Client: Which surface of the target, a ketosteroid isomerase-like protein from Pseudomonadota, does this 74-residue minibinder cover?

Target: MYDFHEPAATYQVPTAAQIAAAQDWVARFEARWARPDADALRDLMHPETRNLIPPMAAPGDREAVVEHFRGVLAMLPDFVLRVVRWAPVGDTVIIEWEGAATVAGKPLTWRGVDRISLRGDKMYEGQVYWDTRGLAERIGAAMAA

Starting binder: MLTKEELKEEMKKAKEELRKMIENDASLIDFMQVYFQAMLTLDENYGASIELYRKEMRALYELMKELKEKQAAQ

This is the structural model for those sequences.
């Protein structure tokens, strides 16, 4: 069903201002994830942010996202993300990233994609696409070996 | 999907197990297995209550911190 509030499939050519905003946000995203601190992630997020991070069953608000990553970083204290590439589409940026962490002495890497819609210089809506079950199985296997 | 009450009960059980593991000087790896499963349970049932999610995720974090501090004092 087509809805006037849903994104159109047609490519939305970003303006120069949208490209600059995406570039700035992507740079801040990479800086925050090179030395992650769950509380510092608020700097990337609008106060009304909704971000769906599987396996979370529904979009989290800003504080739920912070608590989610606080829990992750406690288990994986060397967890980092780096940007592989990104592309703007209208007010939205698509970011391919690589995650890395050590689990039971074993290095793991994985890849994923974020869709980030900006309002001003903050994420307002986010969606993460990644193989959550595959990663969970690899973490479990590393701990069992 | 668990109800809010069911999720509270599952998290109570997980936290009790983690506390016993701290008292019994369980390995970090054994602790991480229970901790990780508890996190997955919270994530998969996020819709039950945003407030419960925040509180329980913080509680799990504090338990991991406690274990690590105890082991470092060793």
């Amino acid at each position: 069903m087509y809805d006037f509030h849903e994104p159109a499939a047609t490519y939305q050519v970003p303006t120069a201002a949208q490209i600059a905003a995406a570039q700035d946000w992507v740079a801040r995203f990479e800086a925050r994830w090179a030395r992650p601190d769950a509380d510092a992630l608020r700097d990337l997020m609008h106060p009304e942010t909704r971000n769906l991070i599987p396996p979370m069953a529904a979009p989290g608000d800003r504080e739920a996202v912070v608590e989610h990553f606080r829990g992750v970083l406690a288990m994986l204290p060397d967890f980092v993300l780096r940007v592989v590439r990104w592309a703007p589409v209208g007010d939205t940026v698509i970011i391919e990233w690589e995650g890395a962490a050590t689990v039971a002495g074993k290095p793991l890497t994985w890849r994923g994609v974020d869709r980030i819609s900006l309002r001003g210089d903050k994420m307002y809506e986010g969606q993460v696409y990644w193989d959550t079950r595959g990663l969970a199985e690899r973490i479990g296997a590393a701990m069992a070996a | 999907m668990l109800t809010k009450e069911e999720l509270k009960e599952e998290m109570k059980k997980a936290k009790e197990e983690l506390r016993k593991m701290i008292e019994n000087d369980a390995s970090l790896i054994d602790f991480m297995q229970v901790y990780f499963q508890a996190m997955l349970t919270l994530d998969e049932n996020y819709g039950a209550s945003i407030e419960l999610y925040r509180k329980e995720m913080r509680a799990l974090y504090e338990l991991m911190k406690e274990l690590k501090e105890k082991q470092a004092a060793q």

Consultant: The binder's second and third helices cover the target's loop at P55 to D61, the following helix through M75, and a helical patch of A136, I139 and M143. All structures and binding effects here are computed, not measured.

Client: Each step builds on the best design so far, the baseline. How would L40Y change the interaction?

Consultant: It is predicted to weaken it. L40, on helix 2, only grazes target P55, and the tyrosine variant has no reliable pose, so contacts cannot explain the loss. Leucine stays.

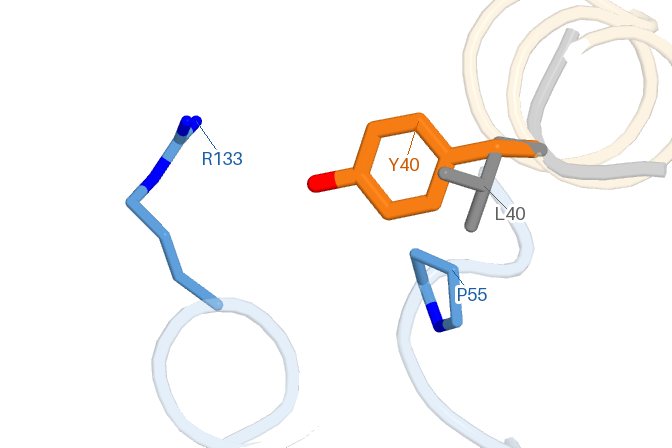
L40Y near target P55 and R133, with the old side chain gray, the new one orange and target residues blue. Each close-up shows one of several predicted models, with close polar atoms joined by dashes; the text counts only contacts that most of the models share.

Client: Is I29T with K68R favourable for binding?

Consultant: Yes, the prediction is favourable, and both enter the baseline. On helix 2, threonine keeps isoleucine's contact with target M143 but loses A104. On helix 3, lysine hydrogen-bonds to the target backbone at A74, while arginine also bonds to that of M75 and rests against P77. Its broad guanidinium group may suit this helix end, though the mutations' contributions cannot be separated.

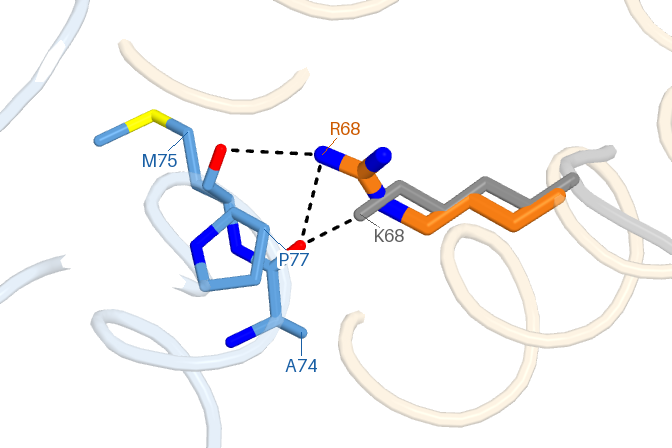
K68R with target A74, M75 and P77.

Client: Should M64L go into affinity maturation?

Consultant: No, it is expected to undermine binding severely. M64, on helix 3, lies against target A74 and M75, and with leucine no dependable pose emerges. Flexible methionine may fit where a branched chain cannot.

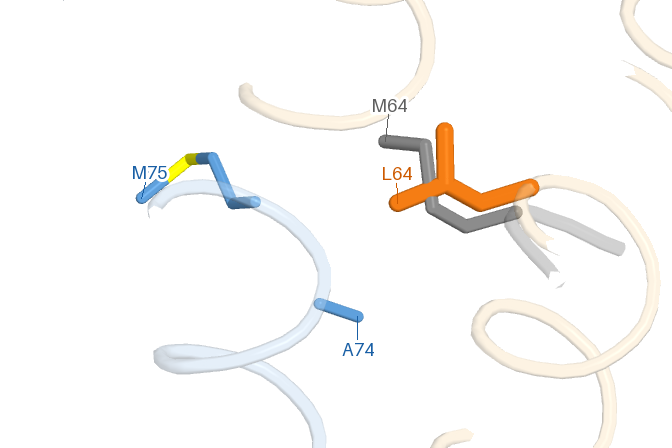
M64L with target A74 and M75.

Client: Describe how the R58M variant binds compared with the baseline.

Consultant: About equally in the prediction, so R58 stays. This helix 3 arginine forms a salt bridge with target E67 but sits near the positive R70. Methionine touches only R70. Losing an attraction and a repulsion together may cancel out.

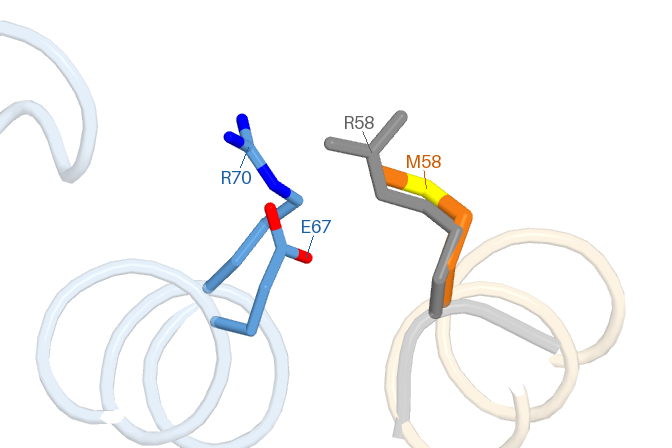
R58M with target E67 and R70.

Client: What would M32L with F36V do to the interaction?

Consultant: They are predicted to weaken it greatly, and neither is kept. On helix 2, leucine preserves methionine's contacts with target M75 and M143. F36 spans target M75, A136 and I139, whereas valine reaches only M75. Binder M64 also loses touch with M75. Valine seems too short to bridge the two target helices, although M32L may share responsibility.

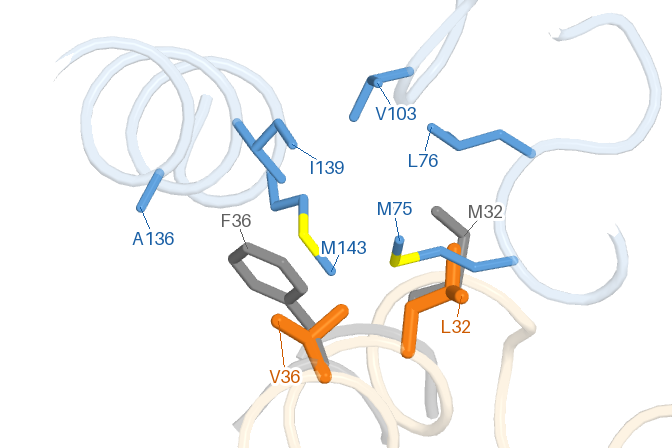
M32L and F36V with target M75, A136, I139 and M143.

Client: Could you say whether R54Y with R58K is favourable?

Consultant: Unfavourable, as modelled, so both are dropped. At position 54, on helix 3, tyrosine trades the salt bridge to target D61 for a hydrogen bond, keeps E63 and adds A64. K58 loses arginine's hold on target E67 and R70, and binder Y46 no longer lies against target P59. Giving up both salt bridges on this acidic stretch may explain the decline.

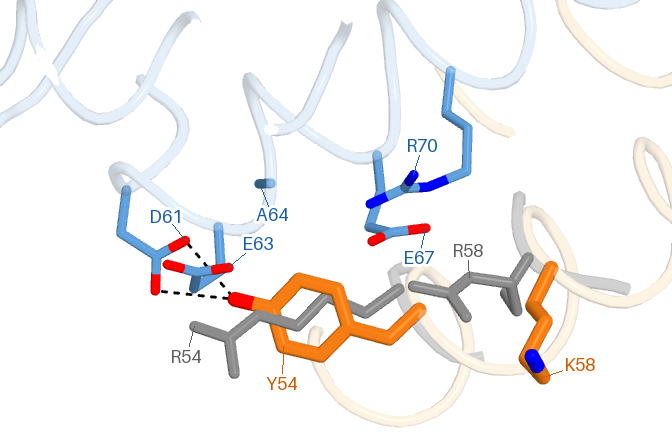
R54Y and R58K with target D61, E63, A64, E67 and R70.

Client: Does R54K belong in the maturation round?

Consultant: Yes, it boosts predicted binding and joins the baseline. Lysine retains arginine's salt bridge with target D61 and contact with E63, and adds A64. The slimmer chain may settle better against the helix while supplying the same charge.

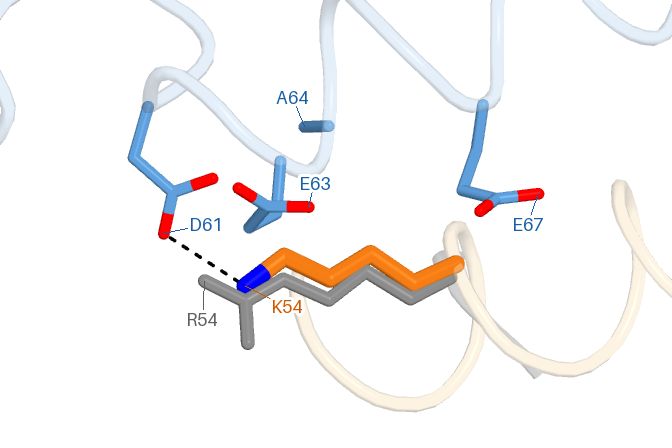
R54K with target D61, E63, A64 and E67.

Client: How does the Y53I variant compare with the baseline?

Consultant: Its computed binding is far weaker, so tyrosine stays. Y53, on helix 3, nestles against target M56 and H68 and hydrogen-bonds to the histidine. Isoleucine yields no trustworthy pose, perhaps because it lacks both the ring's reach and its hydroxyl.

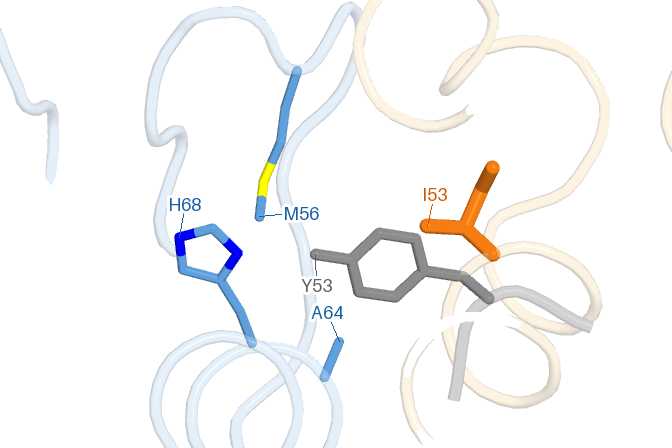
Y53I with target M56, A64 and H68.

Client: How would Y46I change the interaction?

Consultant: It is predicted to strengthen it greatly, and is carried forward. Y46, on helix 2, touches target M56, A58, P59, G60 and A64, with a hydrogen bond to the P59 backbone. Isoleucine concentrates on M56, A57 and A58, while binder M57 gains contact with target H68. A compact hydrophobic group may seat the binder better against the loop, outweighing the lost bond.

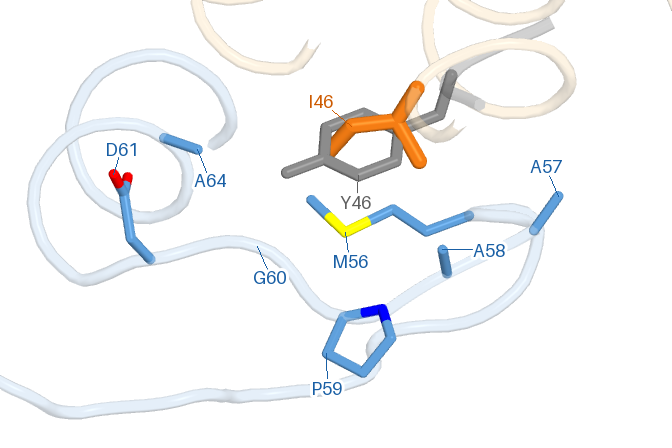
Y46I with target M56 through D61 and A64.

Client: Is Y53S a favourable change?

Consultant: No, the prediction is unfavourable, and Y53 remains. Tyrosine meets target M56, A64 and H68, whereas serine makes no lasting contact. A hydroxyl alone seems insufficient, probably because it takes the ring to fill the space and carry it to H68.

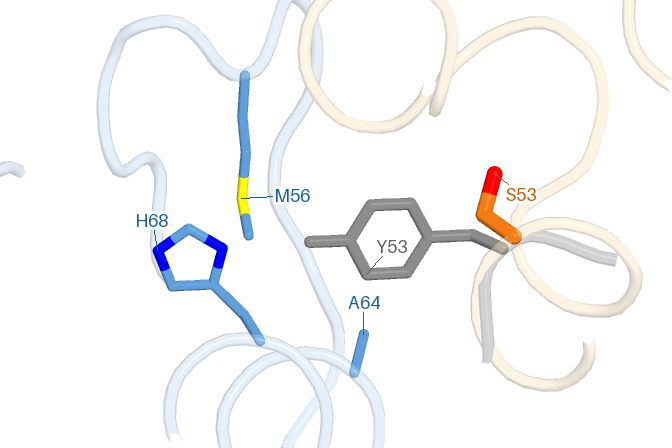
Y53S with target M56, A64 and H68.

Client: Should E51Y go into affinity maturation?

Consultant: It is optional, as predicted binding seems unaffected, and the baseline keeps E51. This helix 3 glutamate lies near the similarly charged target D61. Tyrosine removes that pairing but finds no stable partner, which suggests the repulsion costs little.

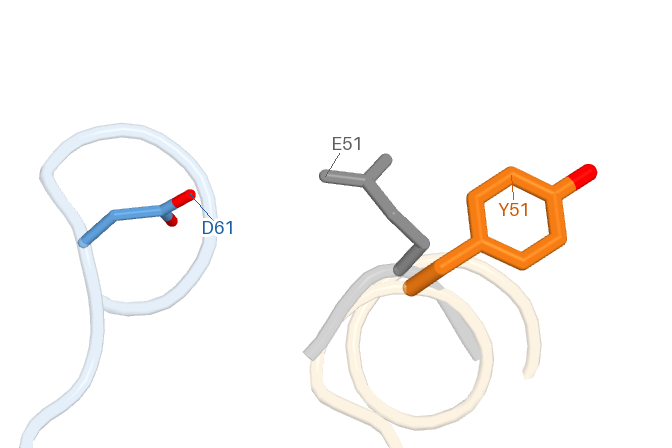
E51Y with target D61.

Client: Describe binding with L40F and Y53L together.

Consultant: It is modelled as much weaker than the baseline, so neither is adopted. F40 rests on target P55, which leucine only brushes. L53, however, keeps just target A64, losing M56, H68 and the hydrogen bond. The other steps at position 53 point to the missing tyrosine, but this step does not isolate it.

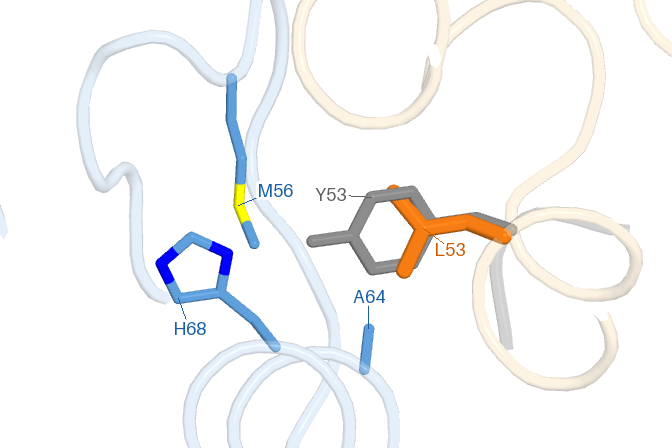
Y53L with target M56, A64 and H68.

Client: What would I50V do to the interaction?

Consultant: It likely wouldn't change it, by the prediction, so I50 stays. On helix 3, isoleucine sits against target G60, D61 and A64, while the shorter valine only skims P59, D61 and A64. Close packing here appears to contribute little.

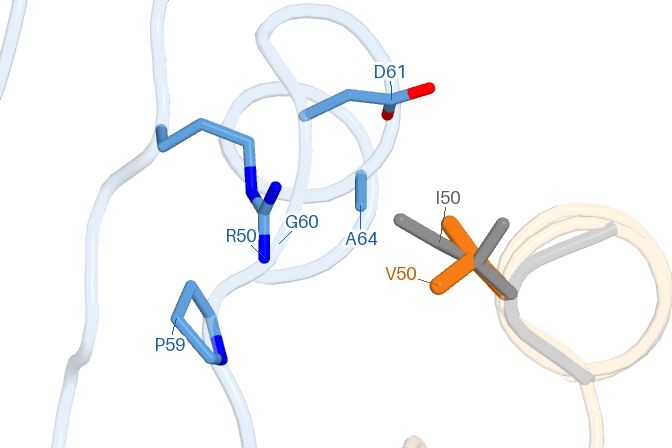
I50V with target P59, G60, D61 and A64.

Client: Is E44K with K54N favourable?

Consultant: No, computed binding falls, and both are left out. Position 44, on helix 2, scarcely reaches target P55 and A57 with either side chain. N54 keeps lysine's contacts with target E63, A64 and E67 and hydrogen-bonds to the A64 backbone, but loses the D61 salt bridge. Binder E51 also ceases to sit near D61. The lost bridge is a plausible cause, though E44K may contribute.

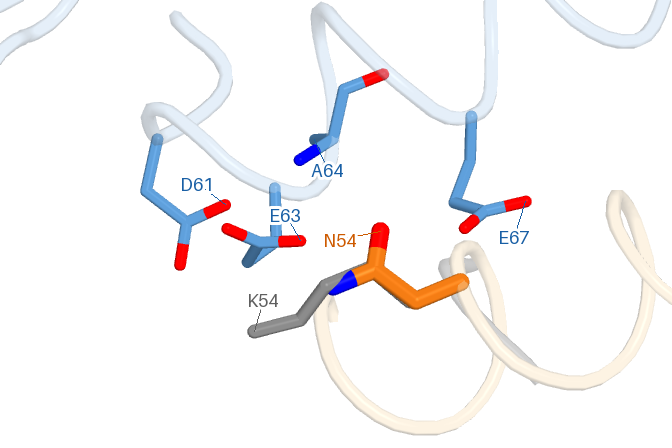
K54N with target D61, E63, A64 and E67.

Client: Should Q33M with R68I enter the maturation round?

Consultant: No, the pair is expected to undermine binding. On helix 2, methionine touches target M143 just as glutamine does. I68 loses arginine's hydrogen bonds to the target backbone at A74 and M75, making it the likelier cause.

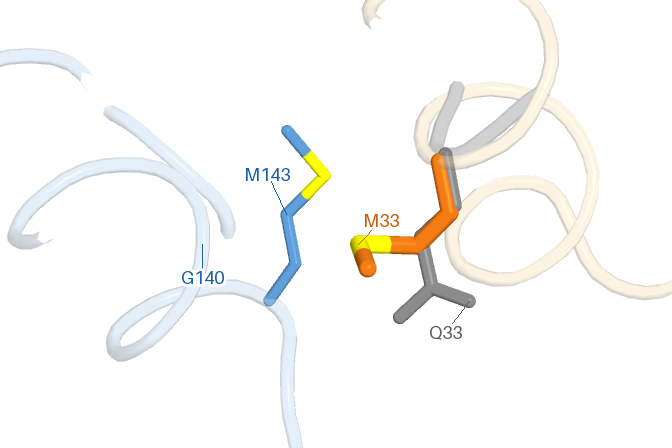
Q33M with target G140 and M143.

Client: How does R68I alone compare with the baseline?

Consultant: It is predicted to bind more weakly, so R68 stays. Isoleucine only grazes target A74, and its side chain cannot donate hydrogen bonds to the A74 and M75 backbone. This mutation is enough for a loss without Q33M, probably because that helix end suits a polar partner.

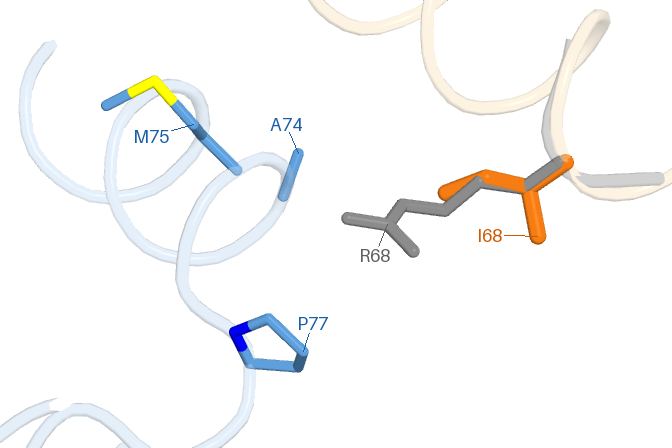
R68I with target A74, M75 and P77.

Client: Which design ranks highest overall?

Consultant: The one carrying I29T, Y46I, R54K and K68R. Its predicted binding is far better than the starting design's, and its interface is modelled with confidence.

Final binder: MLTKEELKEEMKKAKEELRKMIENDASLTDFMQVYFQAMLTLDENIGASIELYKKEMRALYELMKELREKQAAQ

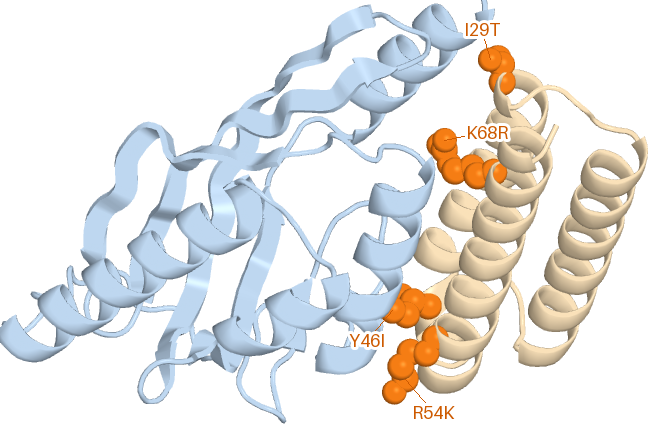
The final complex, with the target pale blue, the binder pale orange and the side chains of I29T, Y46I, R54K and K68R as orange spheres.

Client: What does this target want from a binder?

Consultant: The predictions favour a compact hydrophobic side chain, isoleucine, at binder position 46 against the target loop, and tyrosine at 53 to reach target M56 and H68. They prefer a positive charge at 54 facing target D61, with lysine ahead of arginine, and a long hydrogen-bond donor such as arginine at 68. Around target M75, they favour keeping binder M64, along with the M32 and F36 pair.

Binder positions 50, 51 and 58 tolerate valine, tyrosine and methionine respectively, so a visible contact need not be an important one. The changes to avoid are tyrosine at 40, leucine at 64, isoleucine at 68, and small or aliphatic residues at 53. Paired mutations also argue, less firmly, against shrinking F36 or removing the charge at 54.